Point mutations in a minibinder against a bacterial Imm33-like domain-containing protein

The surface covered by the binder consisted of several strands and the adjoining loops of a bacterial Imm33-like domain-containing protein, where aromatic and aliphatic side chains lay among charged ones. The 84-residue starting minibinder met this surface with its second and third helices. All structures and effects on binding came from computed models of the complex, and none was measured.

Target sequence: MASQKQVCEEFKADFIPCYQVDKLGLAIETLGKLPINGLRHKIENGTCGWYIWCGEELRPDADFFKPLHVSHLKEYLPEVERYLALPPGYRFLISGDFEDVWYDSSLMNI

Starting binder sequence: MSAAQRRAAKLAELLAEMRRAYESGEFAPPQDRRAMEAHIRAVEILIERYEREGDDRELPPDVVLLARDVFINLRRLARHRAAQ

Predicted starting complex, target first:
């Protein structure tokens, strides 16, 4: 399994890990669907900037993303932990037979 | 114009862009077509609800970005599946 450092090296990205006590947003009600989507906003106090959801649909509810400490992510979705050190502005899209990781500068202009 | 009004305007722009992409044939497989139709409807509902209720909480700060992210992901999935 590729480490966070190995993923950053593979995609030629800086290594910006999360603090385990910081929070991310996880759409818990979507777990089990594919693809797995992630994007990283600017880091703020108490958050690592990640928003993660599964499937092809957006639910427009204000509480779609639940706050979750980084340290607890492995209990819900361990297969994405290796991407969490990718810098703000990065996105991933994962399905069982493919992986897409890219930088999206529009995330930094919100 | 309020921050929520600006977000509604940006959602309307995104909606027009999504409709153009849909009509261009990018989502030919039925699965991808249905997913894009559902996303277009979801964005329409966000705008309609905000316009009807006037509640800024219906358009939280991240809504435009997340709606665009779903559109981007759907296009990438459709492209990936077309390459299969």
């Amino acid at each position: 399994m590729a480490s966070q450092k190995q993923v950053c090296e593979e995609f030629k990205a800086d290594f910006i890990p999360c603090y385990q006590v910081d929070k991310l947003g996880l759409a818990i009600e979507t777990l089990g669907k594919l693809p797995i989507n992630g994007l990283r906003h600017k880091i703020e106090n108490g958050t690592c900037g990640w928003y993660i959801w599964c499937g092809e649909e957006l639910r427009p509810d204000a509480d779609f993303f639940k706050p979750l400490h980084v340290s607890h992510l492995k209990e819900y979705l361990p297969e994405v932990e290796r991407y969490l050190a990718l810098p703000p502005g990065y996105r991933f899209l994962i399905s069982g037979d493919f992986e897409d990781v890219w930088y999206d500068s529009s995330l930094m202009n919100i | 114009m309020s921050a929520a009004q600006r977000r509604a305007a940006k959602l309307a722009e995104l909606l027009a862009e999504m409709r153009r992409a849909y009509e261009s044939g990018e989502f030919a497989p039925p699965q991808d077509r249905r997913a894009m139709e559902a996303h277009i409807r979801a964005v329409e509902i966000l705008i309609e609800r905000y316009e009807r209720e006037g509640d800024d909480r219906e358009l939280p700060p991240d809504v435009v970005l997340l709606a665009r992210d779903v559109f981007i992901n759907l296009r990438r999935l459709a492209r990936h599946r077309a390459a299969q």

Trial 1 placed I72E in the binder's third helix, where the isoleucine had rested against target R91. With this mutation, the target was predicted to be engaged worse than by the starting design, which was retained. No reliable pose emerged, so contacts could not explain the loss.

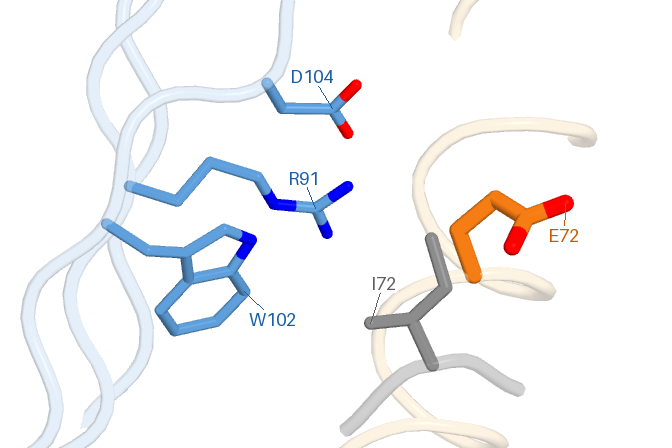
I72E near target R91, W102 and D104, with the old side chain in gray, the new one in orange and target residues in blue. Each close-up shows one of several predicted models, with close polar atoms joined by dashes; the discussion ignores those that don't recur across predictions.

Trial 2 introduced P61I in the loop before the binder's third helix, where the proline had made no steady target contact. By the model's reckoning, the variant was a stronger binder than the start, and it became the best design so far. The isoleucine packed against target H41, Y51 and F65, while binder L59 gained contact with target D61 and A62. A branched hydrophobic side chain probably anchored the loop on this aromatic patch.

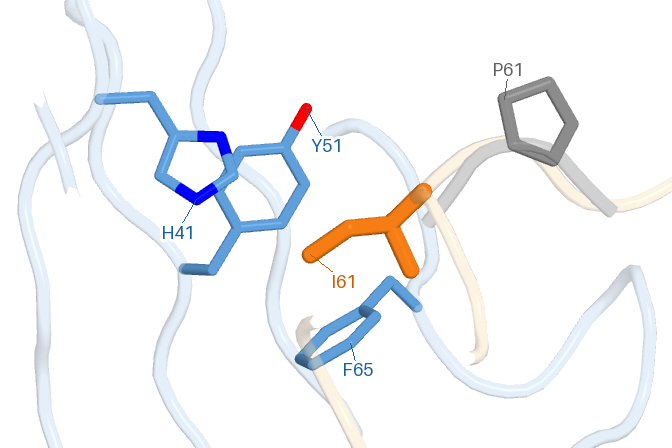
P61I with target H41, Y51 and F65, the old binder laid onto the new pose.

Trial 3 tested L77Y at a third-helix leucine that touched target P35, E56, L93 and F98. So edited, the binder was expected to bind less strongly than the P61I design. The tyrosine hydrogen-bonded to target S95 but left L93, and among other shifts binder I72 lost target R91. Accommodating the larger ring may have cost more than the hydrogen bond returned.

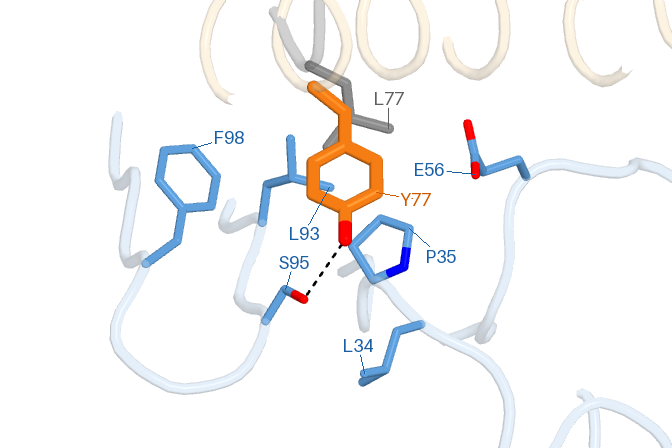
L77Y among target L34, P35, E56, L93, S95 and F98.

In trial 4, I72Y put an aromatic ring in place of the isoleucine lying on target R91. Modelled engagement was poorer than with the best design so far. The variant could not be placed with confidence, leaving the cause open.

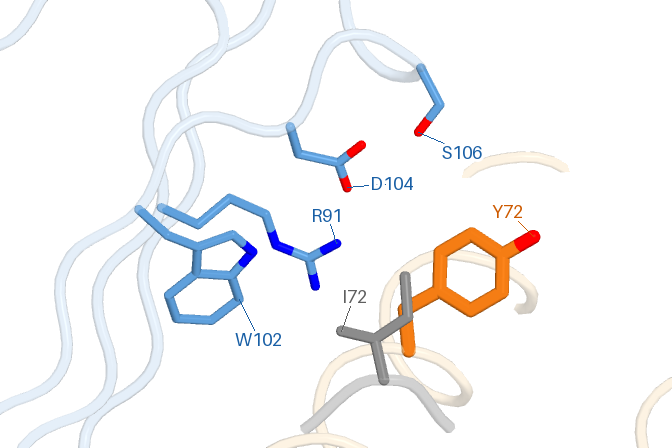
I72Y beside target R91, W102, D104 and S106.

Trial 5 made V70R in the third helix, where the valine had packed against target L58. The model rated this variant a far weaker binder than the best design so far and gave no dependable pose. A long, charged side chain probably fitted badly into a small hydrophobic contact.

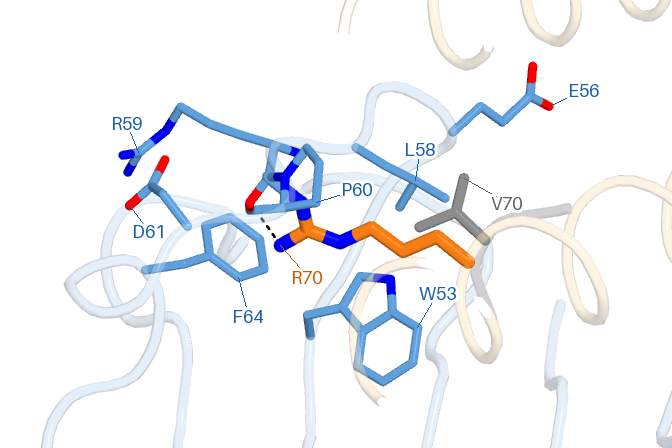
V70R with nearby target residues, including W53, E56, L58 and F64.

Trial 6, R76I, replaced a third-helix arginine that formed a salt bridge with target D100 and lay against W102. The edited binder was predicted to bind far less strongly than the best design so far. Its placement was uncertain, but isoleucine cannot pair with aspartate, which likely contributed.

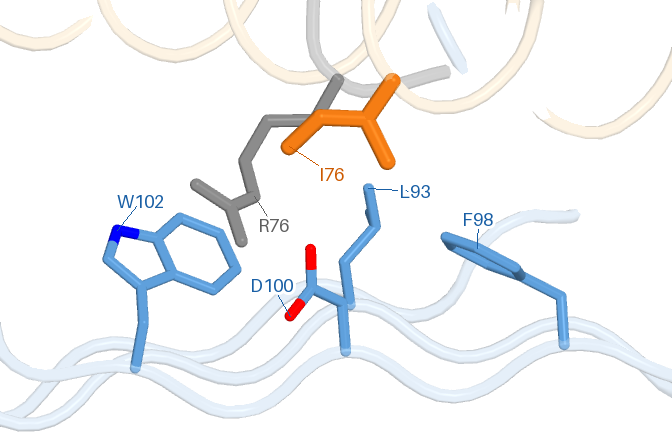
R76I facing target L93, F98, D100 and W102.

Trial 7 exchanged the same arginine, the partner of target D100 and W102, for valine. With R76V in place, computed engagement was worse than with the best design so far. The valine touched target L93 and W102, but the salt bridge was gone, and hydrophobic packing apparently did not make up for it.

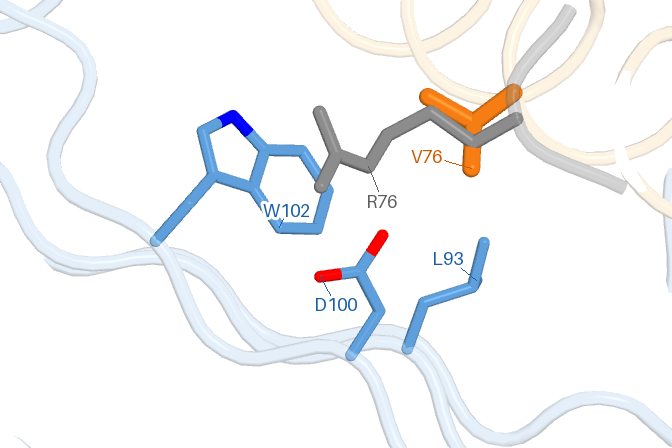
R76V next to target L93, D100 and W102.

Trial 8 introduced H80R late in the third helix, where the histidine touched target F98 and hydrogen-bonded to D100. The variant was modelled as a weaker binder than the best design so far. The arginine kept target F98 but lost D100, suggesting that histidine's size and geometry mattered more here than added positive charge.

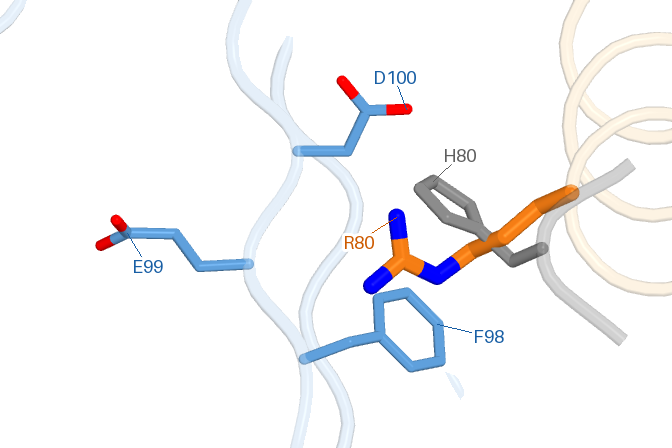
H80R alongside target F98, E99 and D100.

In trial 9, R76W substituted tryptophan for the arginine contacting target D100 and W102. This binder was expected to bind much less strongly than the best design so far. No trustworthy pose was obtained, though lost charge pairing and added bulk were plausible causes.

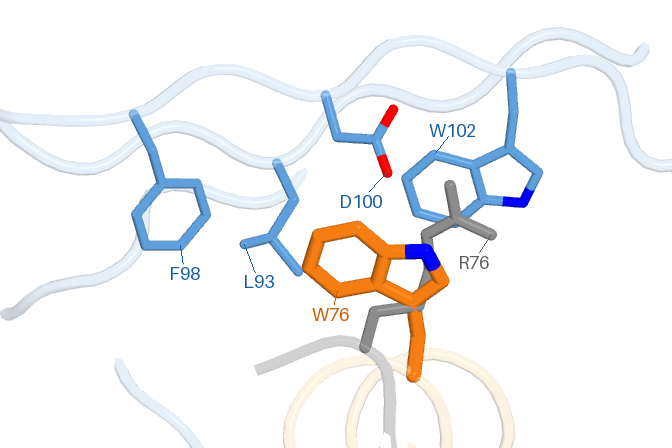
R76W with target L93, F98, D100 and W102.

Trial 10 applied I72Q, giving a neutral polar side chain to the position that rested on target R91. Predicted engagement fell below that of the best design so far, still the P61I variant. Without a settled pose, the reason remained unclear.

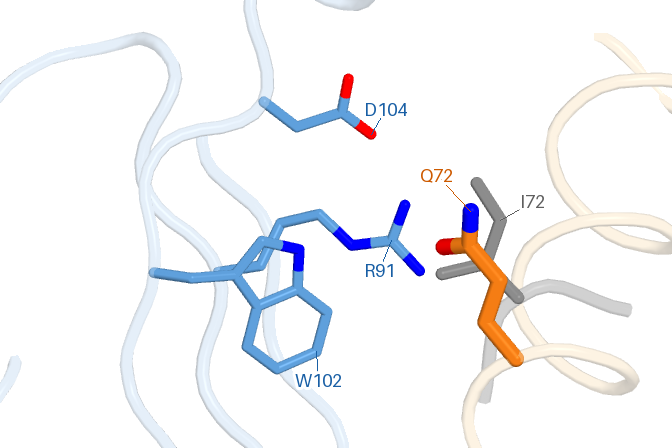
I72Q near target R91, W102 and D104.

Trial 11 made L59W in the binder's loop, where the leucine touched target D61 and A62. The model judged the variant a stronger binder, and L59W/P61I became the best design so far. The tryptophan kept those contacts and reached target P60, as did binder A42 and I45, although binder P60 lost target A62 and binder L77 lost target L93. The broad ring probably helped seat the target loop against the second helix.

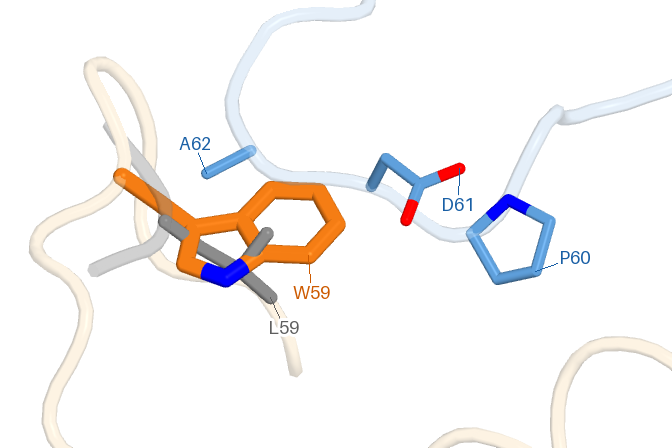
L59W against target P60, D61 and A62.

Trial 12 tested H39L in the second helix, at a histidine lying on target L58. The edited binder was predicted to bind about as strongly as the best design so far, and the mutation was not kept. Leucine made the same contact, which suggested that histidine's polar ring was dispensable.

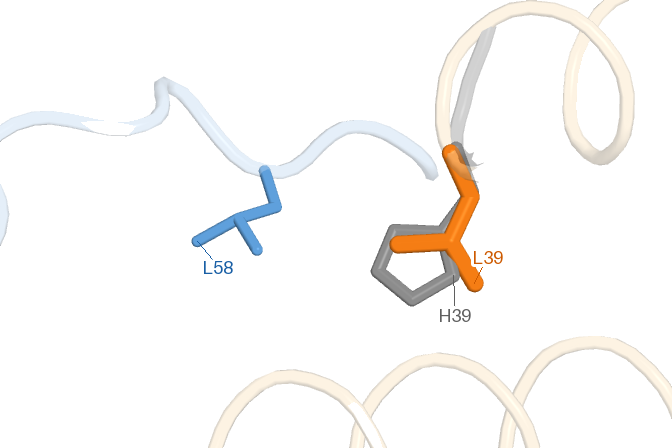
H39L beside target L58.

Trial 13 introduced A35S at a second-helix alanine that touched target E56. With serine there, the target was engaged better in the model, making A35S/L59W/P61I the best design so far. The serine preserved the packing and added a hydrogen bond to target E56, the likely source of the gain.

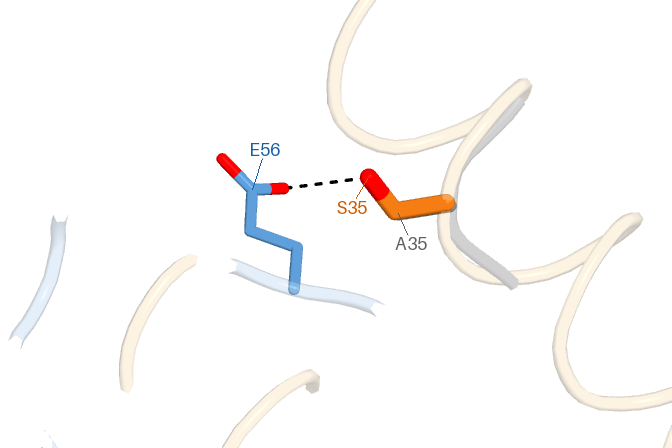
A35S next to target E56.

Trial 14, R76F, removed the arginine that now touched target L93 as well as W102 and its salt-bridge partner D100. By the model's estimate, the variant was weaker than the best design so far. The phenylalanine packed against target L93, F98 and D100, but the salt bridge disappeared, as did the hydrogen bond from binder H80. Depriving target D100 of these polar partners probably outweighed the new packing.

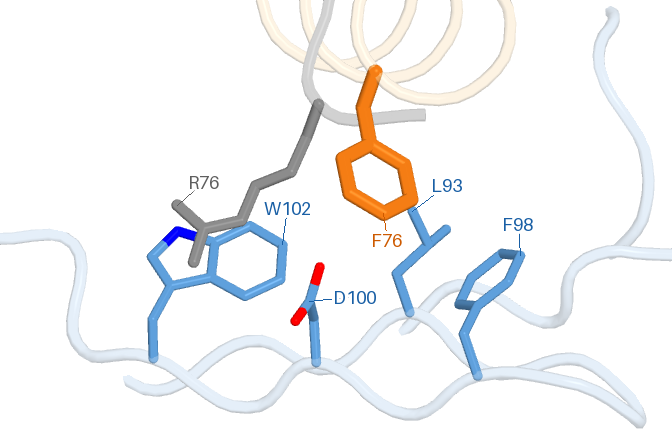
R76F among target L93, F98, D100 and W102.

Trial 15 repeated I72E, this time on A35S/L59W/P61I, where the isoleucine still lay against target R91. So edited, the binder was expected to bind more strongly, and the mutation joined the best design so far. The glutamate had no persistent target contact. Elsewhere the loop packing shifted, with binder W59 reaching target L58 and binder P60 taking over target F65 from binder I61. These contacts did not clearly explain the gain, but the contrast with trial 1 suggested that it depended on the accompanying mutations.

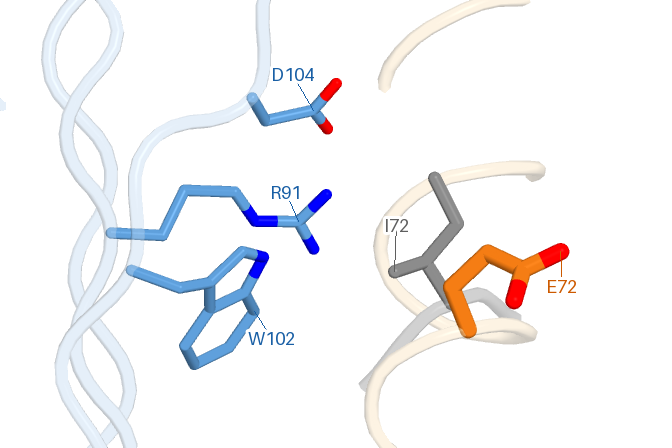
I72E with target R91, W102 and D104.

Trial 16 placed H39I at the histidine packed against target L58. Modelled engagement was worse than with the best design so far. The isoleucine left target L58 and only grazed E56 and E57, while binder H80 lost target D100. Since leucine had been tolerated, branching close to the backbone was a likelier problem than hydrophobicity.

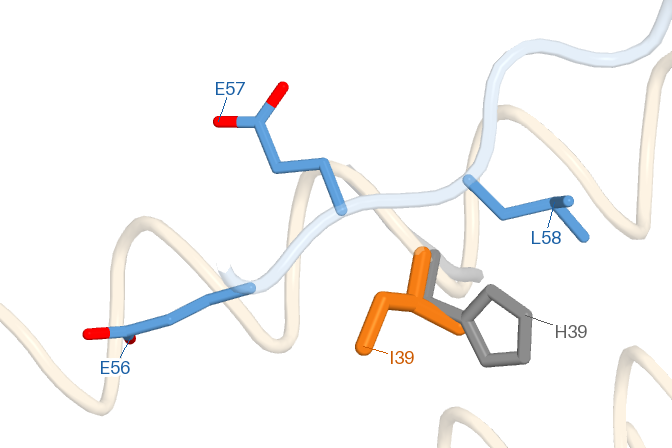
H39I near target E56, E57 and L58.

Trial 17 made E58H in the binder's loop, where the glutamate just brushed target A62. The model rated the variant about as good a binder as the best design so far, which stayed unchanged. The histidine was equally peripheral, probably explaining the similar result, although binder L65 gained contact with target I110.

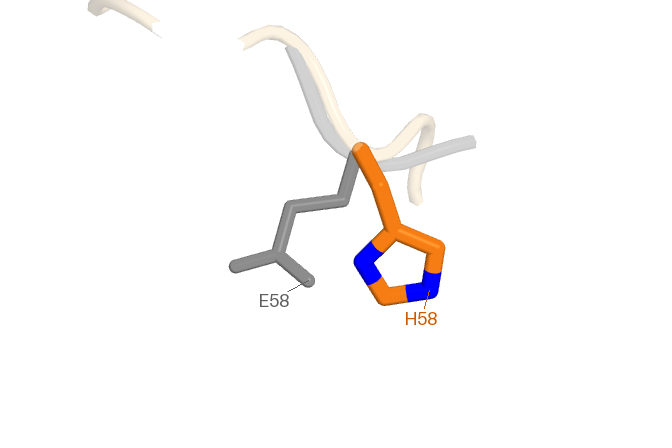
E58H, with no target residue close enough to be drawn.

Trial 18 tested Q84R at the binder's C-terminus, where the glutamine had made only glancing contact with target D97. The edited binder was predicted to bind about as strongly as the best design so far and was not carried forward. The arginine formed a salt bridge with target D97, but such a pair may be worth little at a flexible, exposed chain end.

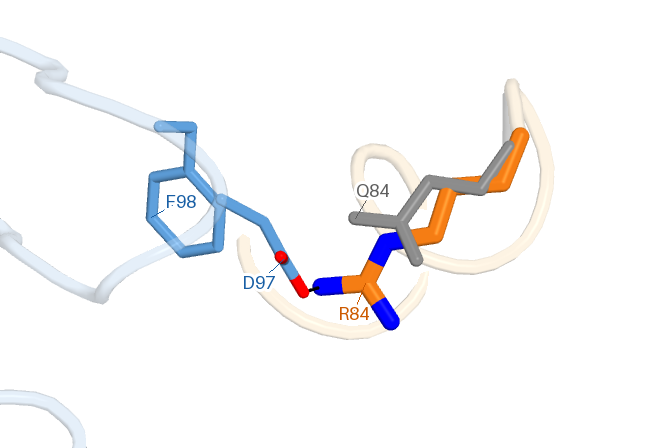
Q84R beside target D97 and F98.

In trial 19, R76P replaced the arginine that paired with target D100 and rested on W102. With proline in place, predicted engagement was far worse than with the best design so far, and no reliable pose was found. Proline removed the charge and probably also distorted the third helix.

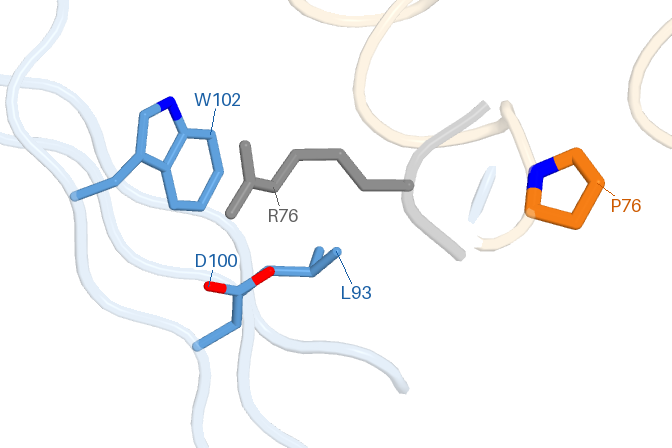
R76P with target L93, D100 and W102, the variant laid onto the earlier design's pose.

The best design overall was A35S/L59W/P61I/I72E. It was predicted to bind far better than the start, and its interface was modelled with confidence.

Final binder sequence: MSAAQRRAAKLAELLAEMRRAYESGEFAPPQDRRSMEAHIRAVEILIERYEREGDDREWPIDVVLLARDVFENLRRLARHRAAQ

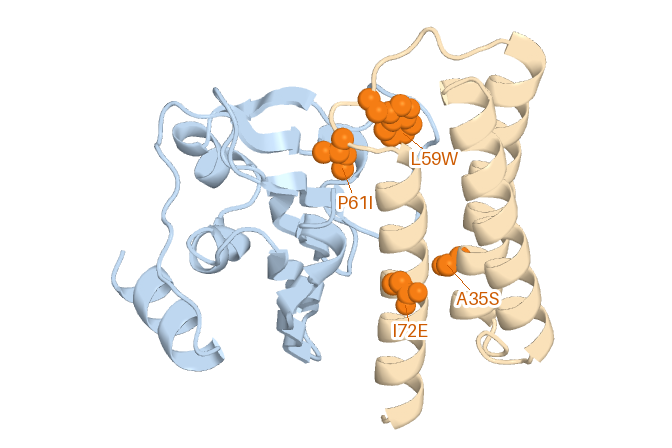
The whole final complex, with the target in pale blue, the binder in pale orange and the side chains that differ from the start as orange spheres.

The predictions favored a binder whose third helix combined polar pairing with compact hydrophobic packing. Binder R76 and H80 engaged target D100, binder V70 lay on target W53 and L58, and binder L77 lay on target P35, E56 and F98. Binder D69 formed a salt bridge with target R91, and binder N73 hydrogen-bonded to target N37 and R91, though neither position was varied. In the binder's loop, the models preferred a large aromatic at 59 against target P60 to A62, and a branched hydrophobic residue at 61 against target H41 and Y51. In the second helix, they favored a small hydrogen-bond donor at 35 for target E56, and histidine or leucine at 39 for target L58.

On the binder, the predictions argued against every tested replacement of R76, and against arginine at 70 or 80, tyrosine at 77 and isoleucine at 39. At 72, tyrosine and glutamine were disfavored where tried, and glutamate was favored only with A35S/L59W/P61I already present.